# Reshaping a minibinder against a VOC family protein

A phenylalanine sits on a strand of our target, an oily ring flanked in sequence by two arginines. The target is a VOC family protein from Actinomycetes, and our partner for it is a 65-residue minibinder. Every structure and outcome here is computed, and none is measured.

The target: MTNEFTLRGVMLPVEDLDTALHFYSDTLGWTLRFRDGDRYASLDAGVTTIALAAPVEQPVEGRPALPVKVRDVARAVAALSDAGVDILLAPVNGPDEVRAAVRDTAGNIISLYAPLEAAAVSGGLDV

The starting binder: QKKKPISGVKPKNPEMKELLEEMKKKGIYYYYDEDDYDDDDDDFFPFNSDFGRLLKKLKRFLRQQ

This is the structural model for those sequences.
Amino acid sequence: MTNEFTLRGVMLPVEDLDTALHFYSDTLGWTLRFRDGDRYASLDAGVTTIALAAPVEQPVEGRPALPVKVRDVARAVAALSDAGVDILLAPVNGPDEVRAAVRDTAGNIISLYAPLEAAAVSGGLDV
Amino acid sequence: QKKKPISGVKPKNPEMKELLEEMKKKGIYYYYDEDDYDDDDDDFFPFNSDFGRLLKKLKRFLRQQ
């Protein structure tokens, strides 16, 4: 079996990133791994990574999600669909990754992702 | 842990300088490990921004050190 599902953390929906960072970083002491403006922050919470996502980065607004890395998103979605899994968002290409979303039996959001298959783009401004 | 902020990186060439200025303008904070630039290759990155693409571009410059 080469199609493995690897949990990479937890994504928590937040409304105001600075307020959330005050709680998770300043109060709880989790260290900032990276931040993308007011949209998103990643924190080292020990054995796992916590993503704080503003609405623009939430797969379903207001809902937490589990980021699960797969080798091939389209193949994973096809297999899950054949197994009767609720496909919430079909595979879509972003700037750097392919993503989809499914629901578990209780409605929890699973965000499937993989790097874009395209080789590293060399030359030009986008490299 | 030897992670360093990109806010302290000195650009080696004009292209890298433009990249760092763009990342700063976009409010990007990032910490990197000088000994392993790929330690976060499996990370879940922002999807609806250029963050991941800009970061990969920066890593190419950092590896040239």

That ring is the target's Phe34. The binder's first strand pairs with the strand carrying it, a binder loop spanning positions 42 to 49 lies across the site, and the third helix follows alongside. Each round makes substitutions in the best design so far.

## Round 1: Lys57 to Arg, Arg60 to Glu

We begin in the binder's third helix, where neither residue keeps hold of the target. Carrying both substitutions, the modelled complex appears about as stable as the starting one. The replacements make no lasting contact either, which may be why even a charge reversal passes unnoticed. We keep the original.

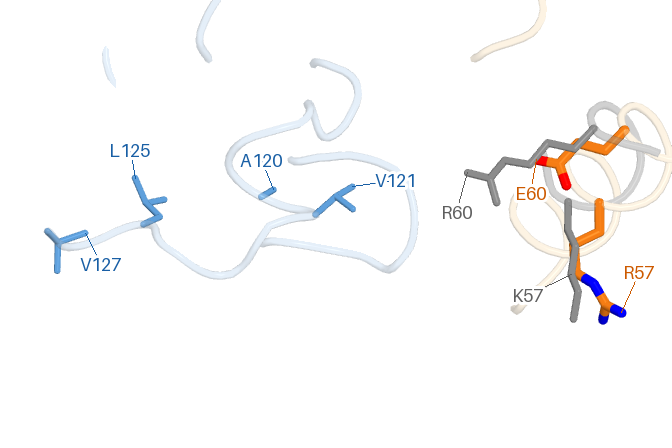
Lys57 to Arg and Arg60 to Glu, with old side chains gray, new ones orange, and target residues Ala120, Val121, Leu125 and Val127 blue. The close-ups each come from a single predicted structure, whose polar contacts are dashed; the text goes by what most predictions agree on, which may be fewer bonds.

## Round 2: Asp40 to Phe, Asn48 to Glu

In the binder's loop, Asp40 grazes target Arg33, while Asn48 hydrogen-bonds with target Val56 and Glu57. For this variant, we'd expect weaker binding. Phe40 reaches target Arg33 and Phe34, but Glu48 loses the bond to the Val56 backbone and brings an acid beside Glu57, a plausible cost.

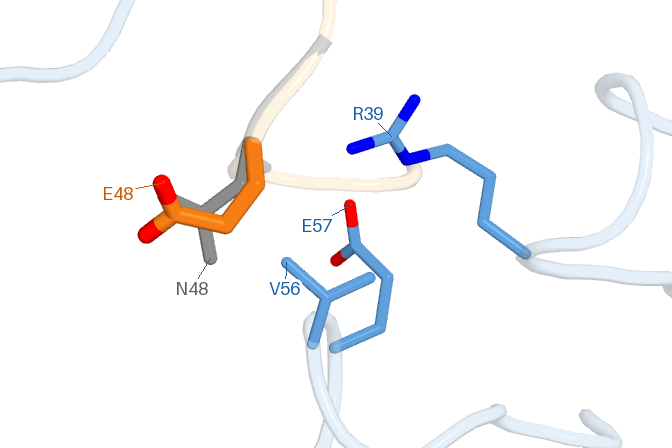
Asn48 to Glu, with target Arg39, Val56 and Glu57.

## Round 3: Tyr29 to Trp, Gln64 to Lys

The binder's strand residue Tyr29 rests against target Arg35 and pairs with its backbone; Gln64, in the third helix, is free of the target. Against the best design so far, this pair likely loses on predicted binding. Trp29 keeps the same contacts and Lys64 adds none, so the contacts leave the loss unexplained.

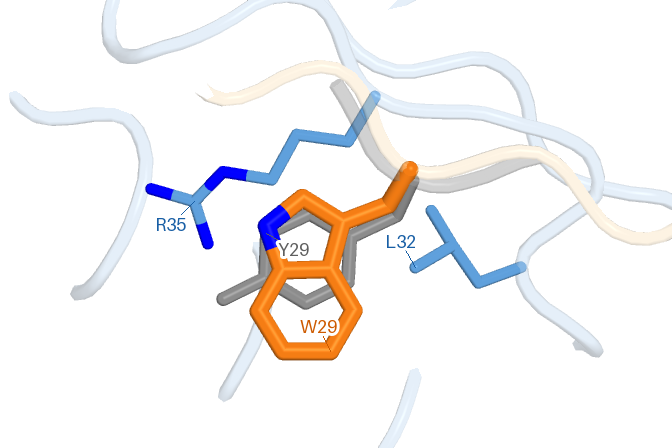
Tyr29 to Trp, with target Leu32 and Arg35.

## Round 4: Tyr29 to His, Asn48 to Leu, Phe51 to Arg

Binder Tyr29 pairs with target Arg35, Asn48 bonds to target Val56 and Glu57, and Phe51, in the third helix, leans on target Phe34 and Asp36. With these substitutions, the modelled complex appears far less stable. No reliable placement emerges. Removing a polar anchor and an aromatic contact together may be too much, though we cannot separate the effects.

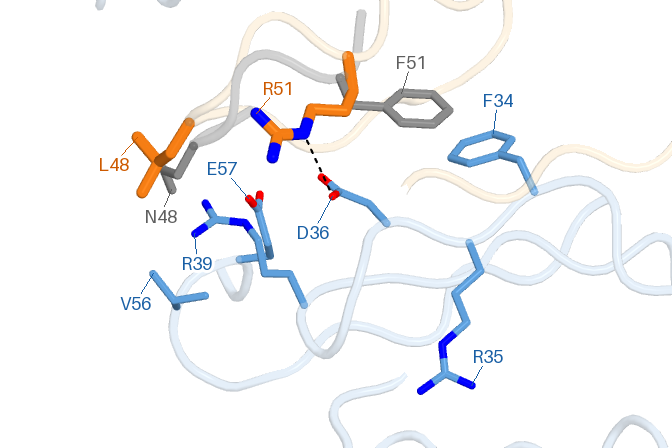
Asn48 to Leu and Phe51 to Arg, with target Phe34, Asp36, Val56 and Glu57.

## Round 5: Tyr31 to Glu, Asp42 to Trp, Phe51 to Tyr

On the binder's strand, Tyr31 touches target Leu32 and pairs with Arg33. Binder Asp42 forms a salt bridge with target Lys69, and Phe51 meets target Phe34 and Asp36. We'd expect this variant to bind far more weakly. Its position on the target is uncertain, so lost strand packing and a lost charge pair are only suspects.

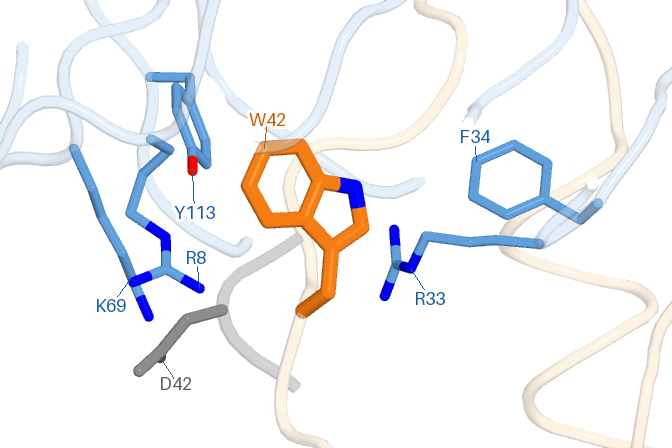
Asp42 to Trp, laid onto the earlier design's pose, with target Arg8, Lys69 and Tyr113.

## Round 6: Lys3 to Arg, Tyr29 to Pro, Asp43 to Glu

Binder Lys3 lies near the like charge of target Arg33, Asp43 bridges to that arginine, and Tyr29 pairs with target Arg35. This trio likely loses on predicted binding. Glu43 keeps the bridge and Arg3 brushes target Leu32, but Pro29 disengages, and neighboring strand contacts vanish. Proline has no backbone NH to donate, so it probably disrupts the pairing.

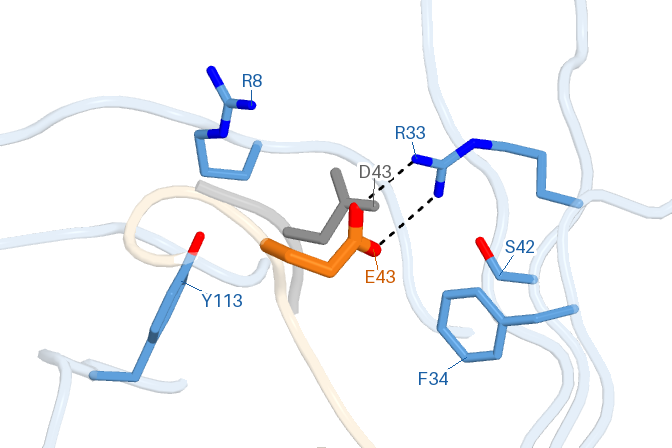
Asp43 to Glu, with target Arg8, Arg33 and Phe34.

## Round 7: Tyr29 to Val, Phe51 to Arg, Lys57 to Met

Binder Tyr29 lies against target Arg35 and Phe51 against target Phe34 and Asp36; Lys57 has no partner. Carrying these substitutions, the modelled complex appears less stable. Val29 retains only the backbone pairing, and Met57 stays unengaged. Arg51 bridges to target Asp36 but leaves Phe34 and approaches the positive Arg39. The new bridge may not repay the lost packing.

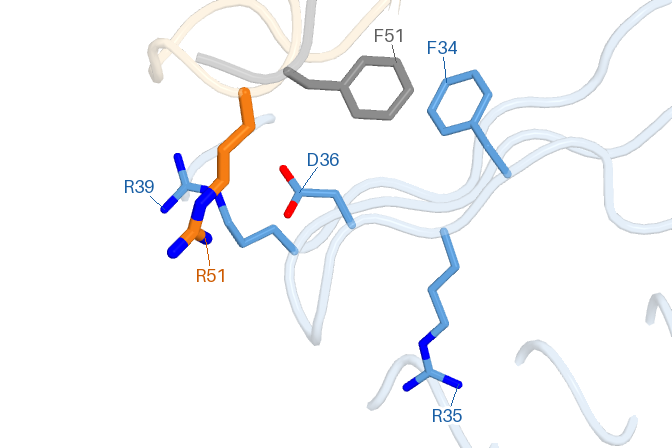
Phe51 to Arg, with target Phe34, Asp36 and Arg39.

## Round 8: Tyr29 to Gln, Phe45 to Leu

Binder Tyr29 again starts against target Arg35, while the loop's Phe45 touches target Phe34 and makes a backbone hydrogen bond with Arg99. For this variant, we'd expect stronger binding. Gln29 preserves the pairing and also reaches target Leu32. Leu45 keeps its predecessor's contacts and adds a backbone bond with target Glu97. Perhaps slimmer side chains settle in more easily. We carry both forward.

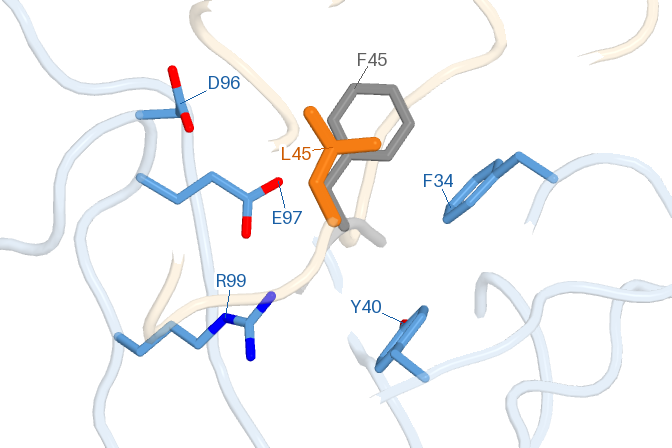
Phe45 to Leu, with target Phe34, Glu97 and Arg99.

## Round 9: Lys4 to Arg, Pro14 to Lys, Tyr37 to Leu

These residues sit in the binder's opening loop, first helix and second helix, all without lasting target contacts. Against the best design so far, the trio likely wins on predicted binding. The replacements don't engage the target either, so contacts offer no explanation; an effect on the binder's own fold is possible. All three stay.

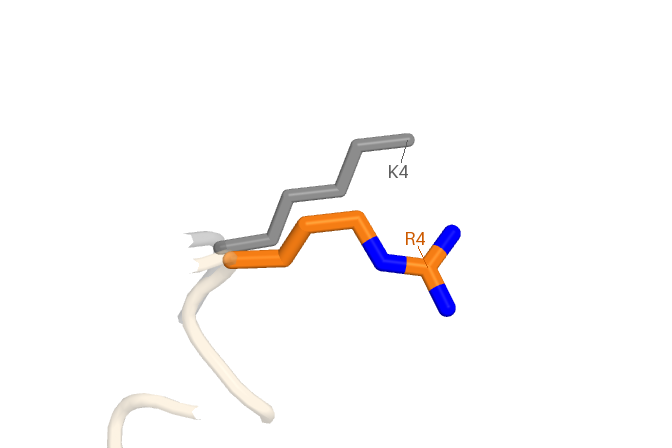
Lys4 to Arg, with no target residue near enough to draw.

## Round 10: Asp42 to Glu, Pro46 to Val, Phe47 to Met

In the binder's loop, Asp42 now bridges to target Arg33. Pro46 nestles against target Phe34, Asp36 and Tyr40, and Phe47 lies along target Val92 to Gly94, Glu97 and Arg99. With these substitutions, the modelled complex appears less stable. Glu42 loses the bridge, Val46 only skims the surface, and Met47 makes just a backbone bond with target Arg99. The two rings probably supply shape that their replacements lack.

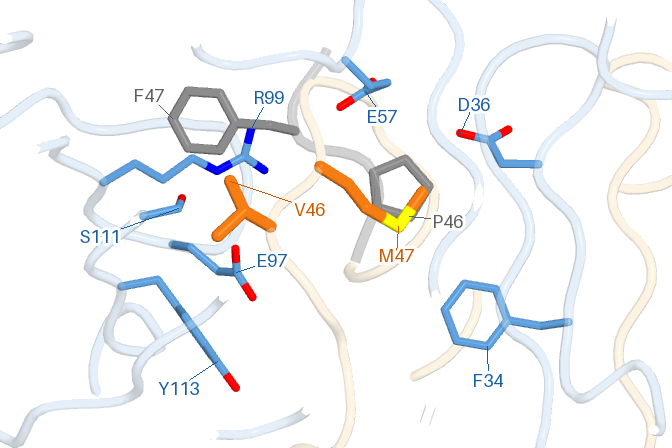
Phe47 to Met and Pro46 to Val, with target Phe34, Asp36, Glu97 and Arg99.

## Round 11: Ile28 to Phe, Ser49 to Asp, Arg53 to Lys

Binder Ile28 skims target Arg35 to Gly37, Ser49 hydrogen-bonds to target Asp36, and Arg53 grazes target Asp96. We'd expect much weaker binding here. Phe28 meets target Asp36, and Lys53 makes a backbone bond with target Asp96. Asp49 bridges to target Arg39, but it also puts an acid where a hydroxyl served Asp36, and that repulsion could dominate.

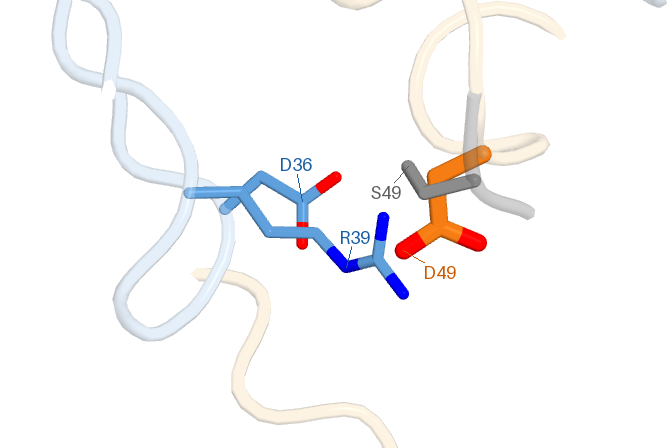
Ser49 to Asp, with target Asp36 and Arg39.

## Round 12: Phe44 to Ala, Arg53 to Leu, Arg60 to His

The binder's Phe44 occupies a pocket lined by target Met11, Pro67, Arg99, Ser111 and Tyr113. Arg53 brushes target Asp96, and Arg60 touches nothing consistently. This trio likely ties on predicted binding. Ala44 keeps packing only against target Tyr113, Leu53 settles against target Pro95 and Asp96, and His60 stays free. Either the ring is dispensable or Leu53 compensates. We adopt none of them.

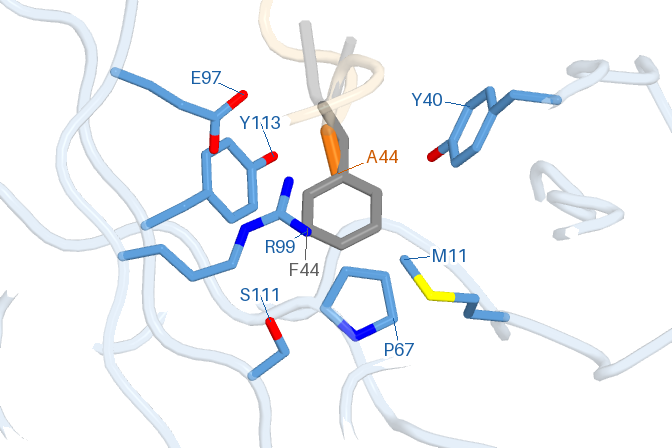
Phe44 to Ala, with target Met11, Pro67, Arg99 and Tyr113.

## Round 13: Lys3 to Arg, Phe44 to Ile, Gly52 to Leu

Binder Lys3 currently has no partner, Phe44 fills its pocket, and Gly52, in the third helix, just reaches target Asp96. Carrying these substitutions, the modelled complex appears more stable. Ile44 lies against target Arg8, Gly9, Thr49 and Pro67, Leu52 covers target Asp96, and Arg3 touches target Arg33 despite their like charges. Binder Asp36 also bridges to Arg33, and binder Asp42 to target Lys69. A closer fit is plausible, with the credit undivided. We keep all three.

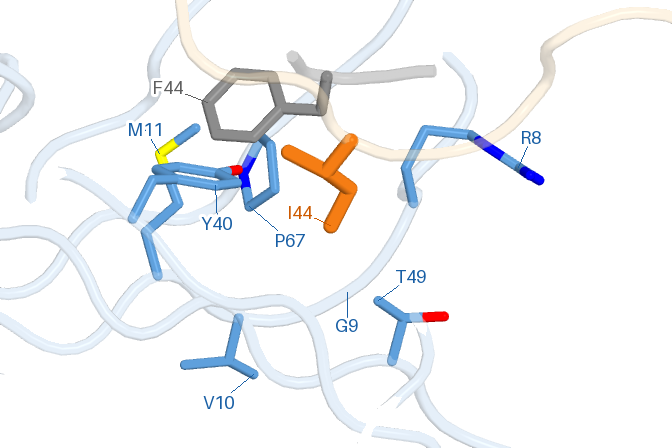
Phe44 to Ile, with target Arg8, Gly9, Thr49 and Pro67.

## Round 14: Leu55 to Val, Lys56 to Arg

Neither of these residues in the binder's third helix now holds the target. For this variant, we'd expect weaker binding than for the best design so far. Arg56 gains a salt bridge with target Asp96, yet binder Phe47 leaves target Val92 and Asn93. Val55 stays unengaged, but valine suits helices poorly and might unsettle this one.

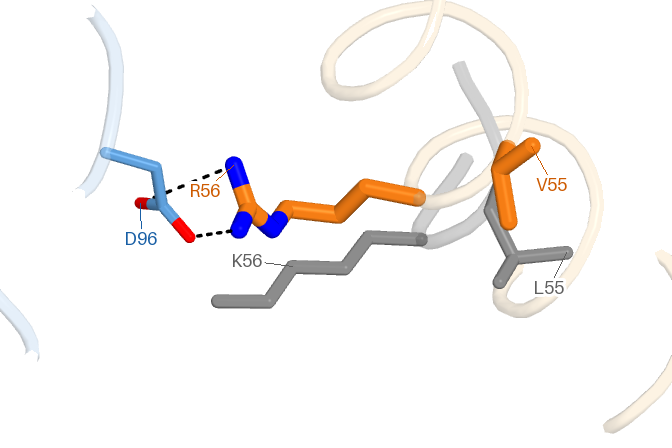
Lys56 to Arg and Leu55 to Val, with target Asp96.

## Round 15: Ile44 to Tyr, Asn48 to Phe

Binder Ile44 sits by target Arg8, Gly9, Thr49 and Pro67, and Asn48 bonds with target Arg39, Val56 and Glu57. This pair likely loses heavily on predicted binding. Tyr44 enters the pocket phenylalanine once used and hydrogen-bonds to target Ser111. Phe48 keeps only the backbone bond with target Arg39, so the missing polar anchor is a reasonable suspect.

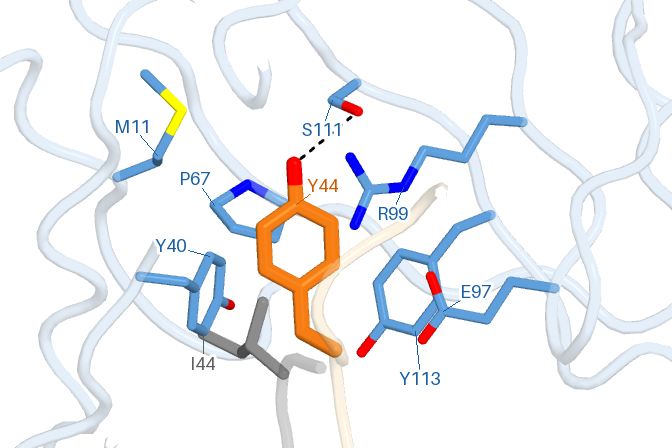
Ile44 to Tyr, with target Met11, Pro67, Ser111 and Tyr113.

## Round 16: Glu22 to Arg, Asp43 to Glu, Leu52 to Arg

Glu22, in the binder's first helix, has no target partner; Asp43 rests on target Phe34 and Leu52 on target Asp96. With these substitutions, the modelled complex appears far less stable. Arg22 stays free, Glu43 makes only glancing contacts, and Arg52 bridges to target Glu97. The binder shifts, taking Ile44 away from target Arg8, Gly9 and Tyr40, which probably outweighs the bridge.

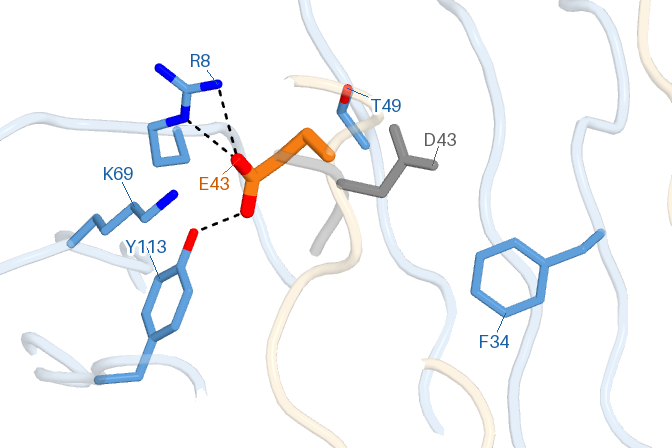
Asp43 to Glu, with target Arg8, Phe34 and Thr49.

## Round 17: Tyr31 to Arg, Leu45 to Pro, Arg53 to Leu

Binder Tyr31 lies across target Leu32 and Arg33, Leu45 touches target Phe34, and Arg53 skims target Asp96. We'd expect far weaker binding. Leu53 meets Asp96, but Arg31 retains only its backbone pairing, and Pro45 leaves Phe34 for target Glu97. Losing nonpolar cover along the target's strand seems a likely cause.

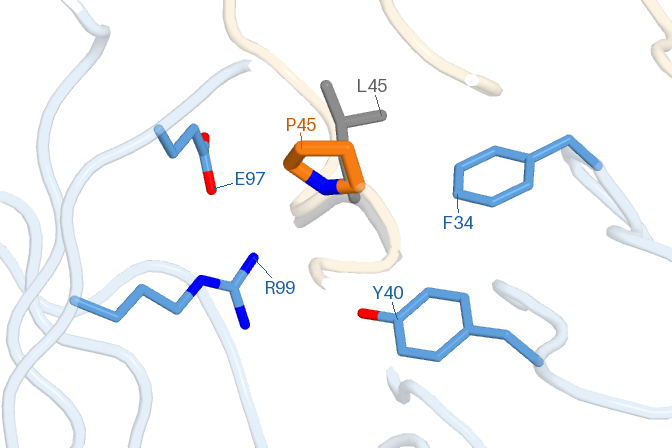
Leu45 to Pro, with target Phe34, Glu97 and Arg99.

## Round 18: Lys24 to Arg, Leu52 to Arg

Lys24, in the binder's first helix, is clear of the target, while Leu52 rests against target Asp96. This pair likely loses by a wide margin on predicted binding. Arg24 stays clear, and Arg52 hydrogen-bonds to the Asp96 backbone. As in round 16, binder Ile44 leaves target Arg8, Gly9 and Tyr40. The repetition suggests that Arg52 displaces the loop, though we never see it alone.

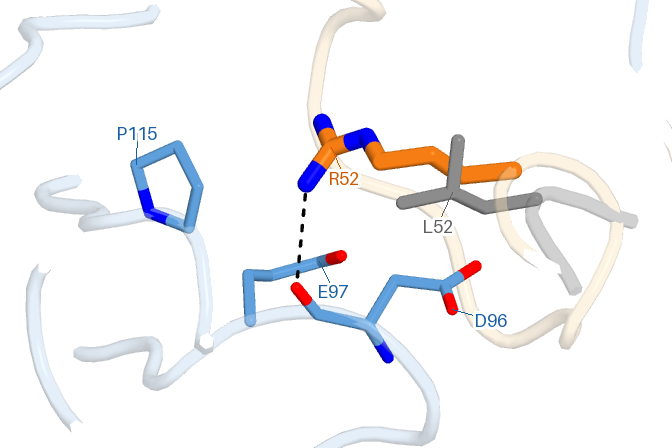
Leu52 to Arg, with target Asp96 and Glu97.

## Round 19: Asp42 to Tyr, Ile44 to Trp, Phe47 to Met

Binder Asp42 holds target Arg8 and Lys69, Ile44 sits beside target Gly9 and Pro67, and Phe47 lies along the target loop from Val92. Carrying these substitutions, the modelled complex appears far less stable. Trp44 reaches target Val10, Met11 and Ala51, but Tyr42 lets go, Met47 leaves target Val92 and Asn93, and binder Leu45 leaves target Phe34. A fuller pocket apparently cannot offset those losses.

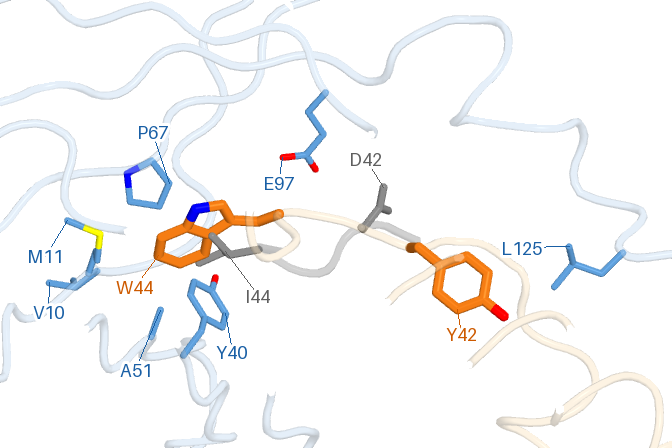
Ile44 to Trp and Asp42 to Tyr, with target Val10, Met11, Ala51 and Pro67.

## What this target wants

The best design overall comes from round 13 and includes the substitutions from rounds 8 and 9. It is predicted to bind far better than the start, with a confidently modelled interface.

Its sequence: QKRRPISGVKPKNKEMKELLEEMKKKGIQYYYDEDDLDDDDDDILPFNSDFLRLLKKLKRFLRQQ

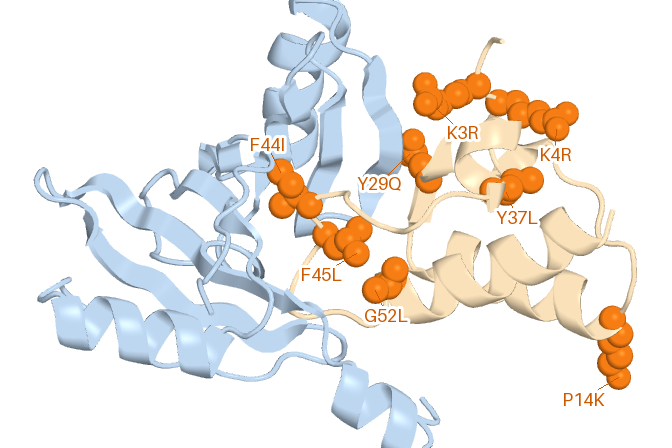
The whole final complex, with the target pale blue, the binder pale orange, and side chains that differ from the start as orange spheres.

Since substitutions always come in groups, our preferences for single positions are inferences. The predictions favor a binder strand paired with target Arg33 and Arg35, with glutamine at 29 and tyrosine at 31. They favor nonpolar cover around target Phe34, supplied by binder Leu45, Pro46 and Phe51.

Along the binder's loop, they favor aspartate at 42 near target Arg8 and Lys69, a moderately sized isoleucine at 44, and phenylalanine at 47 against the target's Val92 loop. Small, neutral hydrogen-bonding residues suit the next positions: Asn48 beside target Val56 and Glu57, and Ser49 beside target Asp36. At binder position 52, leucine is favored against target Asp96.

The predictions lean against proline at binder positions 29 and 45, tyrosine or tryptophan at 42 and 44, acids at 48 and 49, and arginine at 51 and 52. Above all, they favor keeping the loop seated: on this charged surface, a new salt bridge repeatedly fails to improve predicted binding when existing packing is lost.